# Antibody substitutions at a helical site on RelB

The target was RelB from Candidatus Peregrinibacteria, the antitoxin of an addiction module.

Target sequence: MAFRSSAKRDLARIARPLRRTILAACRDVFDDWAIGKPLRGPLSGYRMHRAGVYRILYAVRESASIEIVAIGHRKDIYERVTK

Starting antibody Fv: VH: QVQLVQSGAEVKKPGSSVKVSCKASGYTFTSRLIHWVRQAPGQGLEWMGWINPTTGTAQYNEKFKGRVTITADKSTSTAYMELSSLRSEDTAVYYCARHRQMIQYWGQGTTVTVSS VL: DIQMTQSPSSLSASVGDRVTITCKASQNIGFFLAWYQQKPGKAPKSLISSASNLASGVPSRFSGSGSGTDFTLTISSLQPEDFATYFCQQAYTPPRTFGQGTKVEIK

Here is the predicted structure of the unmutated complex.
Amino acid sequence: MAFRSSAKRDLARIARPLRRTILAACRDVFDDWAIGKPLRGPLSGYRMHRAGVYRILYAVRESASIEIVAIGHRKDIYERVTK
Amino acid sequence: QVQLVQSGAEVKKPGSSVKVSCKASGYTFTSRLIHWVRQAPGQGLEWMGWINPTTGTAQYNEKFKGRVTITADKSTSTAYMELSSLRSEDTAVYYCARHRQMIQYWGQGTTVTVSS
Amino acid sequence: DIQMTQSPSSLSASVGDRVTITCKASQNIGFFLAWYQQKPGKAPKSLISSASNLASGVPSRFSGSGSGTDFTLTISSLQPEDFATYFCQQAYTPPRTFGQGTKVEIK
């Protein structure tokens, strides 16, 4: 599993009960990147998967490697990743 | 060695339900998603949904919403797909499959025939 | 839903031939395309992911290329065990969808 530094920090801020749920959703993404939806506009090239009220932002490279980029509420992720 | 062994062929009447089993062996059952895919005679493949066997989280193709239920029993390492309100166009071979980046291991298929 | 159209629907070829199968997506899917092989009465077998990445144990005579909407599966020198039906599949957006298949028959 590959987590960007920002995603590791995001995960550390999430309460322990929810953290387990979000990690399970991340493992689902690593198993099958196609379960998330591709994003458009400024986030083109990224994909988003829902975990309750949280969103998991990730990228899939041509080598089939998957990187979790950010975890949080949808608005917060959009603003942080775009600047 | 990874194996997915499915239940036997079934003949069903329209309006009834079918429940297909998929017993996994040769790996930790809860470590991977299980997908269900079907193939009507002479037709291409059609993705139905997946389940995470640990959490019970499932996602379905909206085409089948309300008619398909995918479940998993961790104690027997078995996934199930139940399709209700069967129609003649549900006649197909149903496959379970273990996914990792793409589908790598498939069950042998279960033929379901729906006829009056 | 993204529609996947394969060409040709069938072809006849001899052992040793170069075989080319195409797959067209109804919209841009980037490199999110897989190829599968299926023999009669058997489950499909994974060949290629991400348009060009060979699955483990797949012979090097299989190759994939393309991105966006147009994709190609090539078998450089057809072998007796390659007579089968080949399917493309998009993995870009749910629901993932398959092409109708291309049957490769012995001439």
């Amino acid at each position: 599993m590959a987590f960007r530094s920002s995603a590791k920090r995001d995960l550390a801020r999430i309460a322990r009960p929810l953290r387990r749920t979000i990690l399970a959703a991340c493992r689902d993404v690593f198993d099958d990147w196609a379960i998330g939806k591709p994003l458009r506009g400024p986030l083109s090239g990224y994909r988003m998967h829902r975990a309750g009220v949280y969103r998991i932002l990730y990228a899939v490279r041509e080598s089939a490697s998957i990187e979790i980029v950010a975890i949080g509420h949808r608005k917060d992720i959009y603003e942080r990743v775009t600047k | 060695q990874v194996q997915l062994v499915q239940s036997g062929a079934e003949v069903k009447k329209p309006g009834s339900s079918v429940k297909v089993s998929c017993k996994a062996s040769g790996y930790t059952f809860t470590s991977r998603l299980i997908h269900w895919v079907r193939q009507a005679p002479g037709q291409g493949l059609e993705w139905m949904g997946w389940i995470n066997p640990t959490t019970g989280t499932a996602q379905y193709n909206e085409k089948f919403k309300g008619r398909v239920t995918i479940t998993a029993d961790k104690s027997t390492s078995t996934a199930y797909m139940e399709l209700s309100s069967l129609r003649s166009e549900d006649t197909a071979v149903y496959y379970c499959a273990r996914h990792r980046q793409m589908i790598q291991y498939w069950g042998q298929g279960t033929t379901v025939t729906v006829s009056s | 839903d993204i529609q996947m159209t394969q060409s040709p629907s069938s072809l006849s070829a001899s052992v040793g031939d170069r075989v080319t199968i195409t797959c067209k997506a109804s919209q841009n899917i980037g490199f999110f395309l897989a190829w599968y092989q299926q023999k009669p009465g058997k489950a499909p077998k994974s060949l290629i992911s991400s348009a060009s990445n060979l699955a483990s144990g797949v012979p090097s005579r299989f190759s994939g290329s393309g991105s966006g909407t147009d994709f190609t599966l090539t078998i450089s020198s057809l072998q007796p065990e390659d007579f089968a039906t080949y399917f493309c599949q998009q993995a870009y957006t749910p629901p993932r969808t398959f092409g109708q298949g291309t049957k490769v028959e012995i001439k």

The site comprised a helical stretch bearing Asp28, Phe30, Asp31, Trp33, Ala34 and Ile35, the intervening Asp32, nearby Pro38 and Arg47, and a strand and loop from Val60 to Ala64. Antibody residues are marked HC (heavy chain) or LC (light chain) and numbered sequentially along each chain; unmarked residues belong to the target. All structures and binding effects were computed, not measured. Each mutant was compared with the template, the best design up to that point.

## CDR-H3 and the light-chain loops

The first mutant combined HC glutamine 101 to histidine, LC serine 50 to isoleucine and LC asparagine 53 to arginine. The glutamine had lain against Trp33 and shared a backbone hydrogen bond with Asp31. The serine had grazed Trp33, Glu62 and Ala64, and the asparagine had bonded to the Glu62 backbone. The combination was expected to help and became the template. HC His101 only brushed the target, but LC Ile50 and LC Arg53 both met Ala64, and the arginine hydrogen-bonded to the Ser63 backbone. Better coverage of this loop may have contributed, although no substitution could be credited alone.

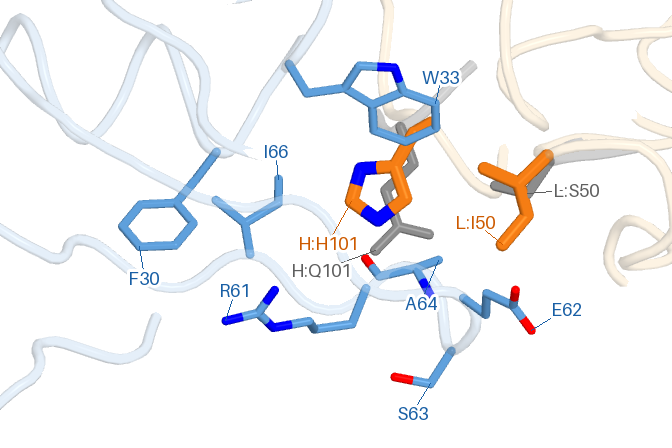
HC glutamine 101 to histidine and LC serine 50 to isoleucine near Phe30, Trp33 and Ala64, with old side chains gray, new ones orange and target residues blue. In every panel, a dashed line is a polar contact in that particular model; the discussion ignores those that don't recur across predictions.

LC proline 94 to glycine altered a CDR-L3 residue that had skimmed Ala34 through Lys37. The predicted effect was positive, and the glycine was retained. It made only faint contact with Ala34, but LC Ala91 gained a backbone hydrogen bond to Trp33. Removing the rigid proline ring probably let the loop settle differently.

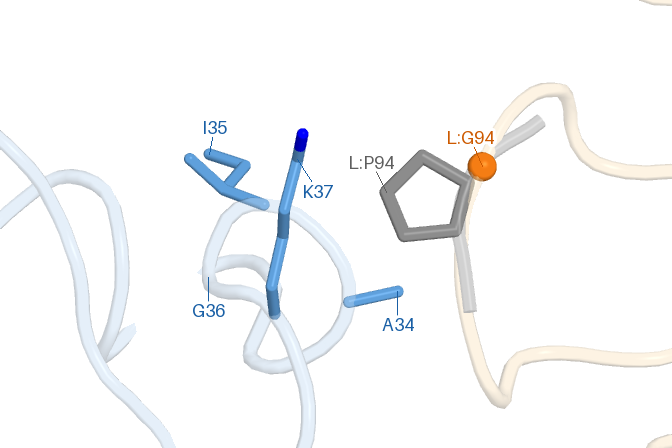
LC proline 94 to glycine beside Ala34, Ile35, Gly36 and Lys37.

In CDR-L1, LC phenylalanine 31 to leucine was paired with LC phenylalanine 32 to tyrosine. The former ring had rested on Glu62, the latter on Trp33 and Val60. This mutant was expected to be a much weaker binder. The tyrosine kept both partners, whereas the leucine held no stable contact. Losing the broad ring at LC 31 was a plausible cause, though a cost from the added hydroxyl could not be excluded.

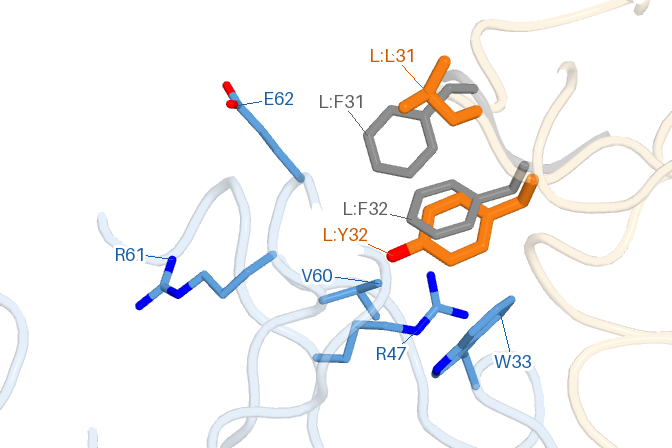
LC phenylalanine 31 to leucine and LC phenylalanine 32 to tyrosine near Trp33, Val60 and Glu62.

## Around Asp31 and Asp32

HC arginine 100 to threonine shortened a CDR-H3 side chain that had lightly touched Phe30 and Asp31. It was expected to hurt. The threonine kept just a slight contact with Asp31. Positive charge near this acidic stretch may have been useful even without a salt bridge.

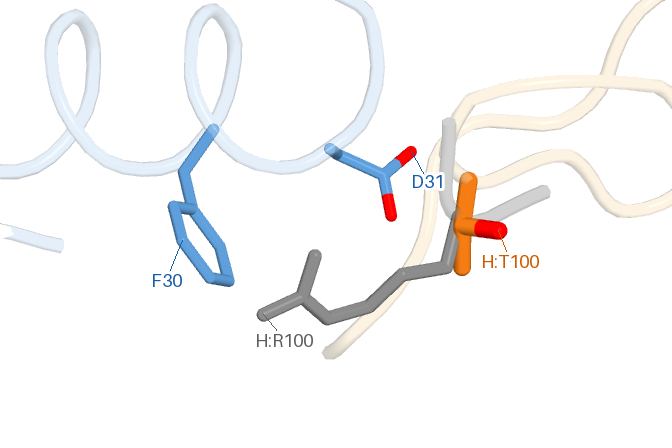
HC arginine 100 to threonine beside Phe30 and Asp31.

LC arginine 96 to tyrosine replaced a CDR-L3 residue that had formed a salt bridge with Asp32 and contacted Ala34. The predicted effect was strongly negative. The tyrosine reached both residues and hydrogen-bonded to Asp32, but HC His35 lost its own bond to Asp32, and HC Asn52 no longer lay against Asp28. A neutral hydroxyl was apparently a poor replacement for the carboxylate's charged partner.

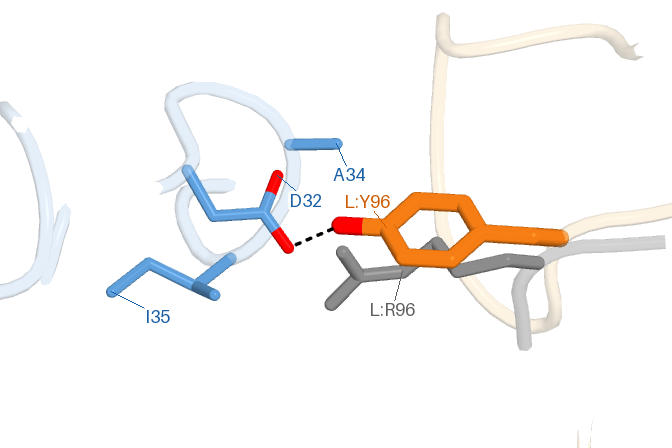
LC arginine 96 to tyrosine near Asp32, Ala34 and Ile35.

The next mutant joined HC arginine 32 to tyrosine, in CDR-H1, with HC histidine 101 to tryptophan. The arginine had made a salt bridge with Asp31. In this template, the histidine leaned on Trp33 and hydrogen-bonded to the Phe30 backbone through its side chain and to Asp31 through its main chain. The pair was expected to hurt badly. No reliable binding mode emerged, leaving crowding by the tryptophan and loss of charge as untested explanations.

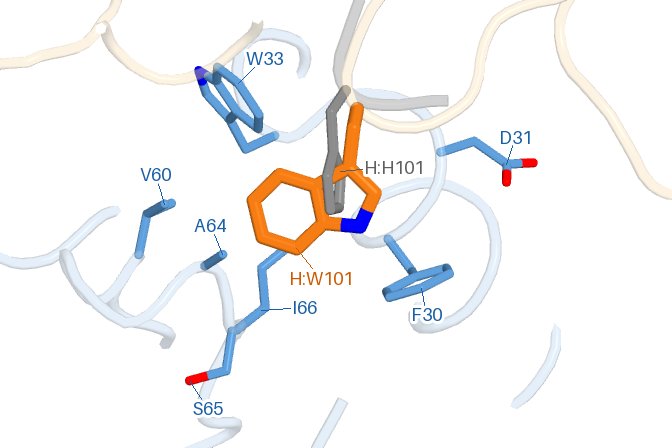
HC histidine 101 to tryptophan among Phe30, Asp31, Trp33 and Val60.

HC histidine 101 to phenylalanine changed the same partner of Phe30, Asp31 and Trp33 on its own. A weaker binder was expected. The phenylalanine contacted Phe30 and Trp33 and preserved the main-chain bond to Asp31, but the hydrogen bonds to Phe30 and from HC His35 to Asp32 disappeared. This suggested that histidine's ring nitrogen offered something a hydrocarbon ring could not.

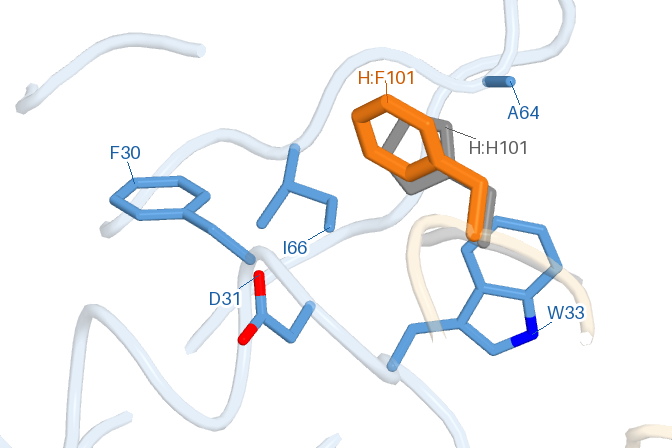
HC histidine 101 to phenylalanine beside Phe30, Asp31 and Trp33.

## The Trp33 face and the flanks of the site

LC isoleucine 50 to aspartate put a charge in CDR-L2 where the isoleucine had nestled against Trp33 and Ala64. The predicted effect was sharply negative, and the antibody could not be placed with confidence. A carboxylate would be costly to bury against these nonpolar residues and might also be repelled by Glu62.

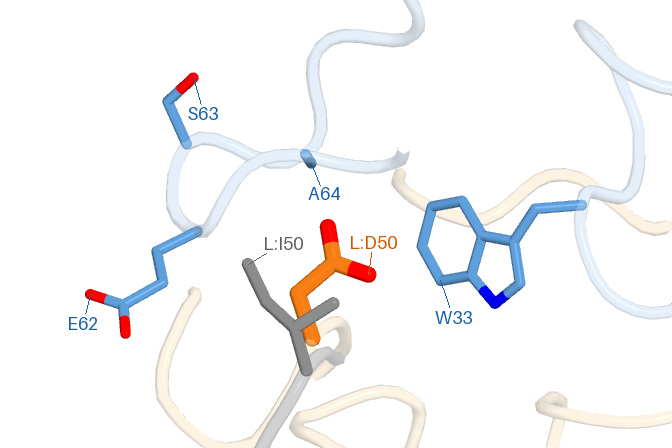
LC isoleucine 50 to aspartate, laid onto the template's pose, near Trp33, Glu62 and Ala64.

HC serine 31 to alanine removed a hydroxyl from a CDR-H1 residue at the margin of Asp31. The predicted effect was essentially neutral, and the template was kept. The alanine's contact was equally faint, suggesting that the hydroxyl had contributed little.

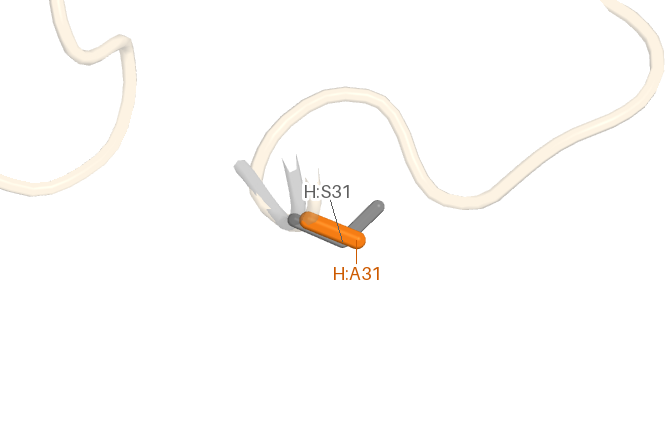
HC serine 31 to alanine, with no target residue close enough to be drawn.

Another mutant carried HC arginine 32 to tyrosine, HC histidine 101 to valine and LC tyrosine 92 to arginine. The original heavy-chain residues had both engaged Asp31, while the tyrosine had covered Pro38 and made a backbone hydrogen bond with Arg47. It was expected to bind far more weakly, and its placement was uncertain. Valine lacks histidine's polar ring, and the new arginine might repel Arg47, but these effects were not separable.

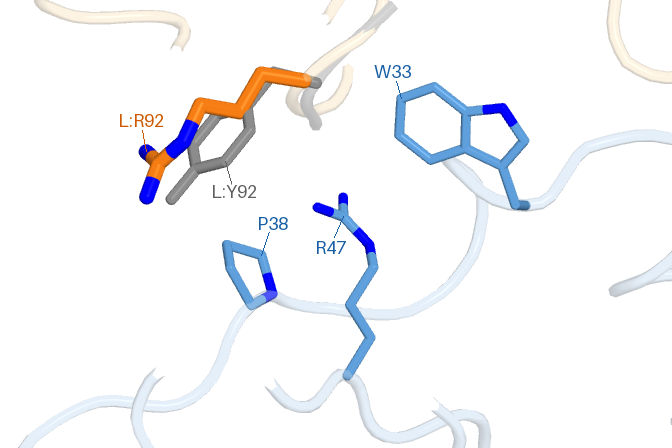
LC tyrosine 92 to arginine near Trp33, Pro38 and Arg47.

HC tryptophan 50 to arginine, in CDR-H2, accompanied LC phenylalanine 32 to tryptophan. The original rings had spanned Asp28 and Ile35, and Trp33 and Val60, respectively. Together the substitutions were expected to hurt. LC Trp32 additionally reached Ala34 and Arg47, but HC Arg50 merely grazed Ile35. Despite small gains elsewhere, HC Leu33, HC His35 and HC Asn52 lost contacts with the aspartates. The wider light-chain footprint perhaps failed to offset a loosened heavy chain.

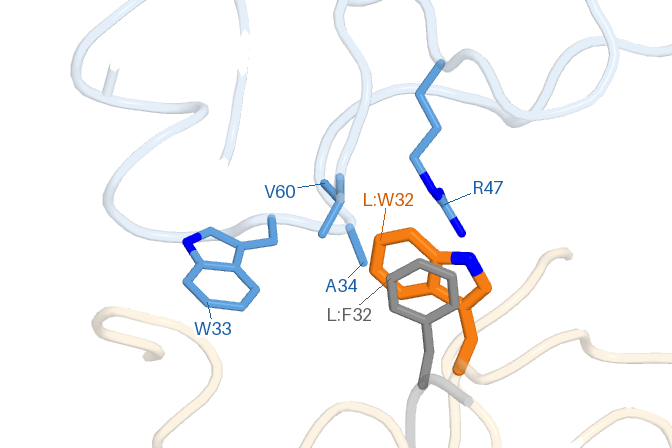
LC phenylalanine 32 to tryptophan among Trp33, Ala34, Arg47 and Val60.

## The heavy-chain loops over Asp31

HC arginine 32 to tyrosine was then combined with HC histidine 99 to tyrosine. The arginine had paired with Asp31, while the CDR-H3 histidine had bonded to the Asp31 backbone and rested on Asp32. This mutant was expected to be a stronger binder and became the template. HC Tyr32 hardly met Asp31, but HC Tyr99 lay across both aspartates, HC Arg100 took over the salt bridge, and HC His101 drew against Asp31. HC Leu33 and LC Ala91 lost backbone hydrogen bonds, and LC Ile50 left Ala64. The replacement salt bridge may explain why HC Arg32 was dispensable here, although neither tyrosine was tested alone.

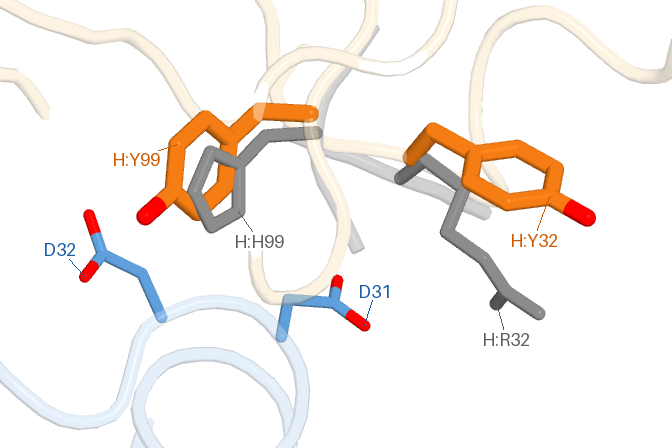
HC histidine 99 to tyrosine and HC arginine 32 to tyrosine beside Asp31 and Asp32.

HC methionine 102 to glutamine and HC isoleucine 103 to valine changed CDR-H3 residues that had no lasting contact with the target. The predicted effect was negative. Neither replacement engaged the target, but HC Arg100 lost contact with Phe30, so the original pair may have supported the loop's shape.

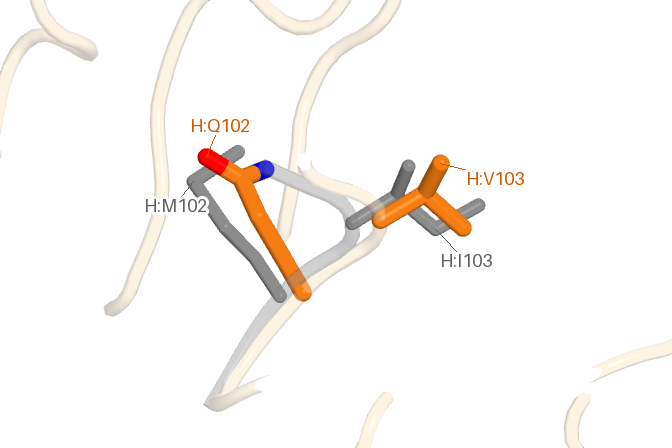
HC methionine 102 to glutamine and HC isoleucine 103 to valine, with no target residue close enough to be drawn.

## HC 101 and the light-chain rim

HC serine 31 to lysine, HC histidine 101 to glycine and LC arginine 53 to isoleucine were made together. The serine had brushed Asp31, the histidine had engaged Phe30, Asp31 and Trp33, and the arginine had bonded to the Ser63 backbone. The set was expected to hurt considerably, and no dependable complex was obtained. Removing side chains that donated hydrogen bonds to the target backbone was a possible reason.

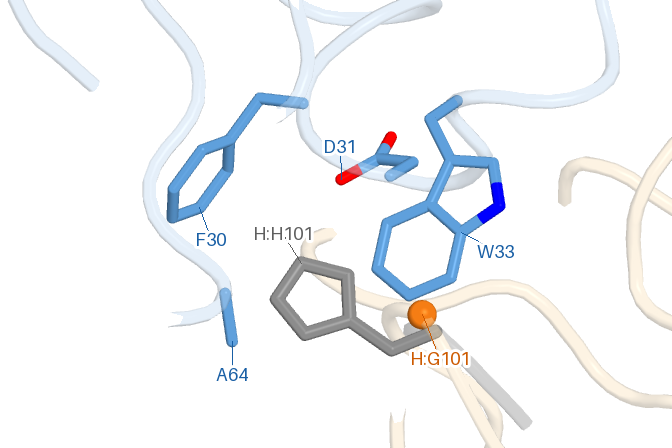
HC histidine 101 to glycine near Phe30, Asp31, Trp33 and Ala64.

A further mutant combined HC histidine 35 to glutamine, HC histidine 101 to phenylalanine and LC tyrosine 92 to methionine. These positions had held Asp32, the Phe30 to Trp33 stretch, and Pro38 with Arg47, respectively. A far weaker binder was expected, with no well-defined orientation. The phenylalanine had been unfavorable alone in an earlier template, and the other substitutions may have deepened the loss.

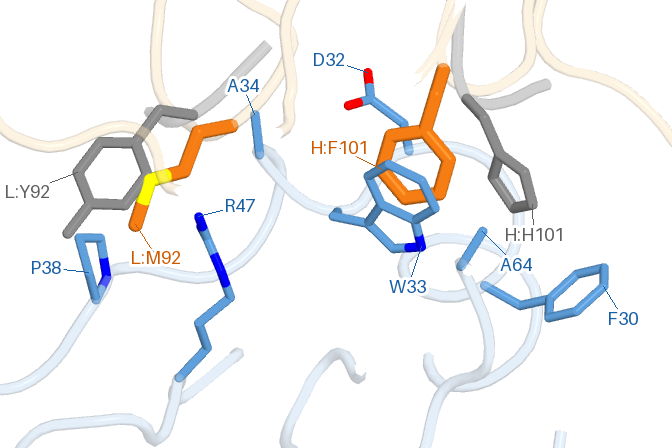
HC histidine 101 to phenylalanine and LC tyrosine 92 to methionine, laid onto the template's pose, near Phe30, Trp33, Pro38 and Arg47.

HC histidine 101 to glycine was also tried with LC alanine 91 to leucine and LC threonine 93 to leucine. The histidine had sat against Phe30, Asp31 and Trp33, the alanine had just reached Ala34, and the threonine had contacted Pro38. The predicted effect was severely negative. The binding mode was unresolved, so a gap at HC 101 could not be distinguished from crowding in CDR-L3.

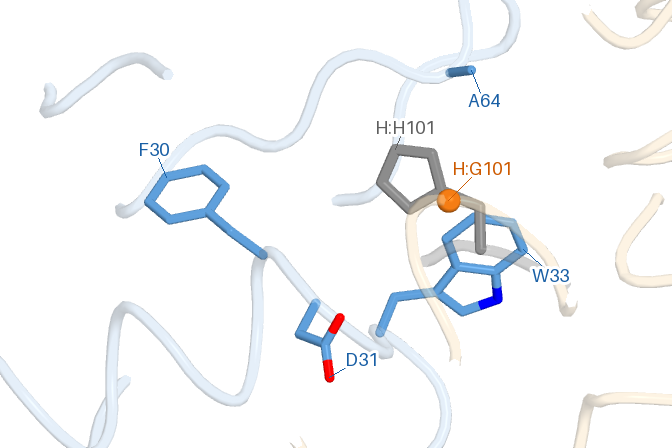
HC histidine 101 to glycine beside Phe30, Asp31 and Trp33.

LC arginine 53 to aspartate reversed the charge of the residue bonded to the Ser63 backbone. It was expected to hurt greatly. The aspartate found no stable partner, and the antibody adopted a different pose. Unlike arginine or the original asparagine, aspartate cannot donate a side-chain hydrogen bond, and nearby Glu62 may have repelled it.

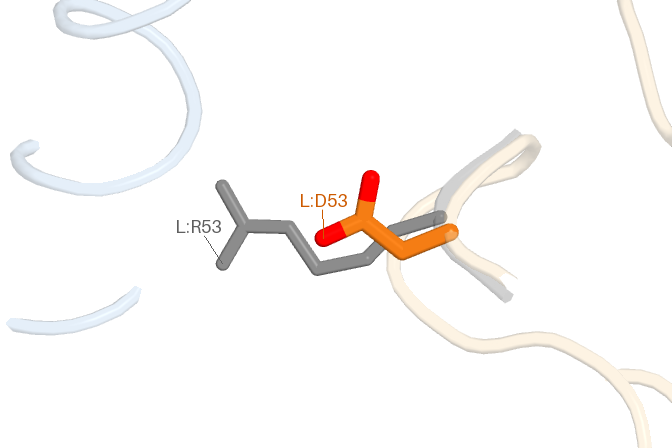
LC arginine 53 to aspartate, with the template laid onto the new pose and no target residue close enough to be drawn.

## The complete interface

The best design carried HC arginine 32 to tyrosine, HC histidine 99 to tyrosine, HC glutamine 101 to histidine, LC serine 50 to isoleucine, LC asparagine 53 to arginine and LC proline 94 to glycine. It was expected to be a much stronger binder than the starting antibody, although its modelled interface was only moderately certain.

Final sequence: VH: QVQLVQSGAEVKKPGSSVKVSCKASGYTFTSYLIHWVRQAPGQGLEWMGWINPTTGTAQYNEKFKGRVTITADKSTSTAYMELSSLRSEDTAVYYCARYRHMIQYWGQGTTVTVSS VL: DIQMTQSPSSLSASVGDRVTITCKASQNIGFFLAWYQQKPGKAPKSLISIASRLASGVPSRFSGSGSGTDFTLTISSLQPEDFATYFCQQAYTGPRTFGQGTKVEIK

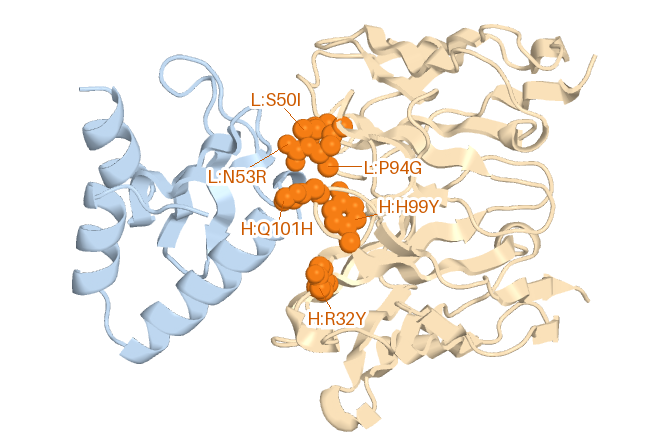
The whole final complex, with the target pale blue, the antibody pale orange and side chains that differ from the start as orange spheres.

The predictions favored positive charge and hydrogen-bond donors at the target's aspartates: LC Arg96 and HC His35 at Asp32, HC Arg100 at Asp31 and HC Asn52 at Asp28. Histidine suited HC 101, where it could both lie on Trp33 and bond to the Phe30 backbone, and arginine suited LC 53 beside the Ser63 backbone.

Around these polar contacts, the favored design placed nonpolar LC Ile50 and LC Phe32 on Trp33, with flexible glycine at LC 94. Aromatic rings covered Val60 to Glu62 (LC Phe31), Pro38 (LC Tyr92), Ile35 (HC Trp50) and Asp31 with Asp32 (HC Tyr99), although these were varied only in combinations. The changes to avoid were acidic residues at LC 50 or LC 53, loss of charge at LC 96 or HC 100, a purely hydrocarbon ring at HC 101, and joint alteration of the supporting HC Met102 and HC Ile103.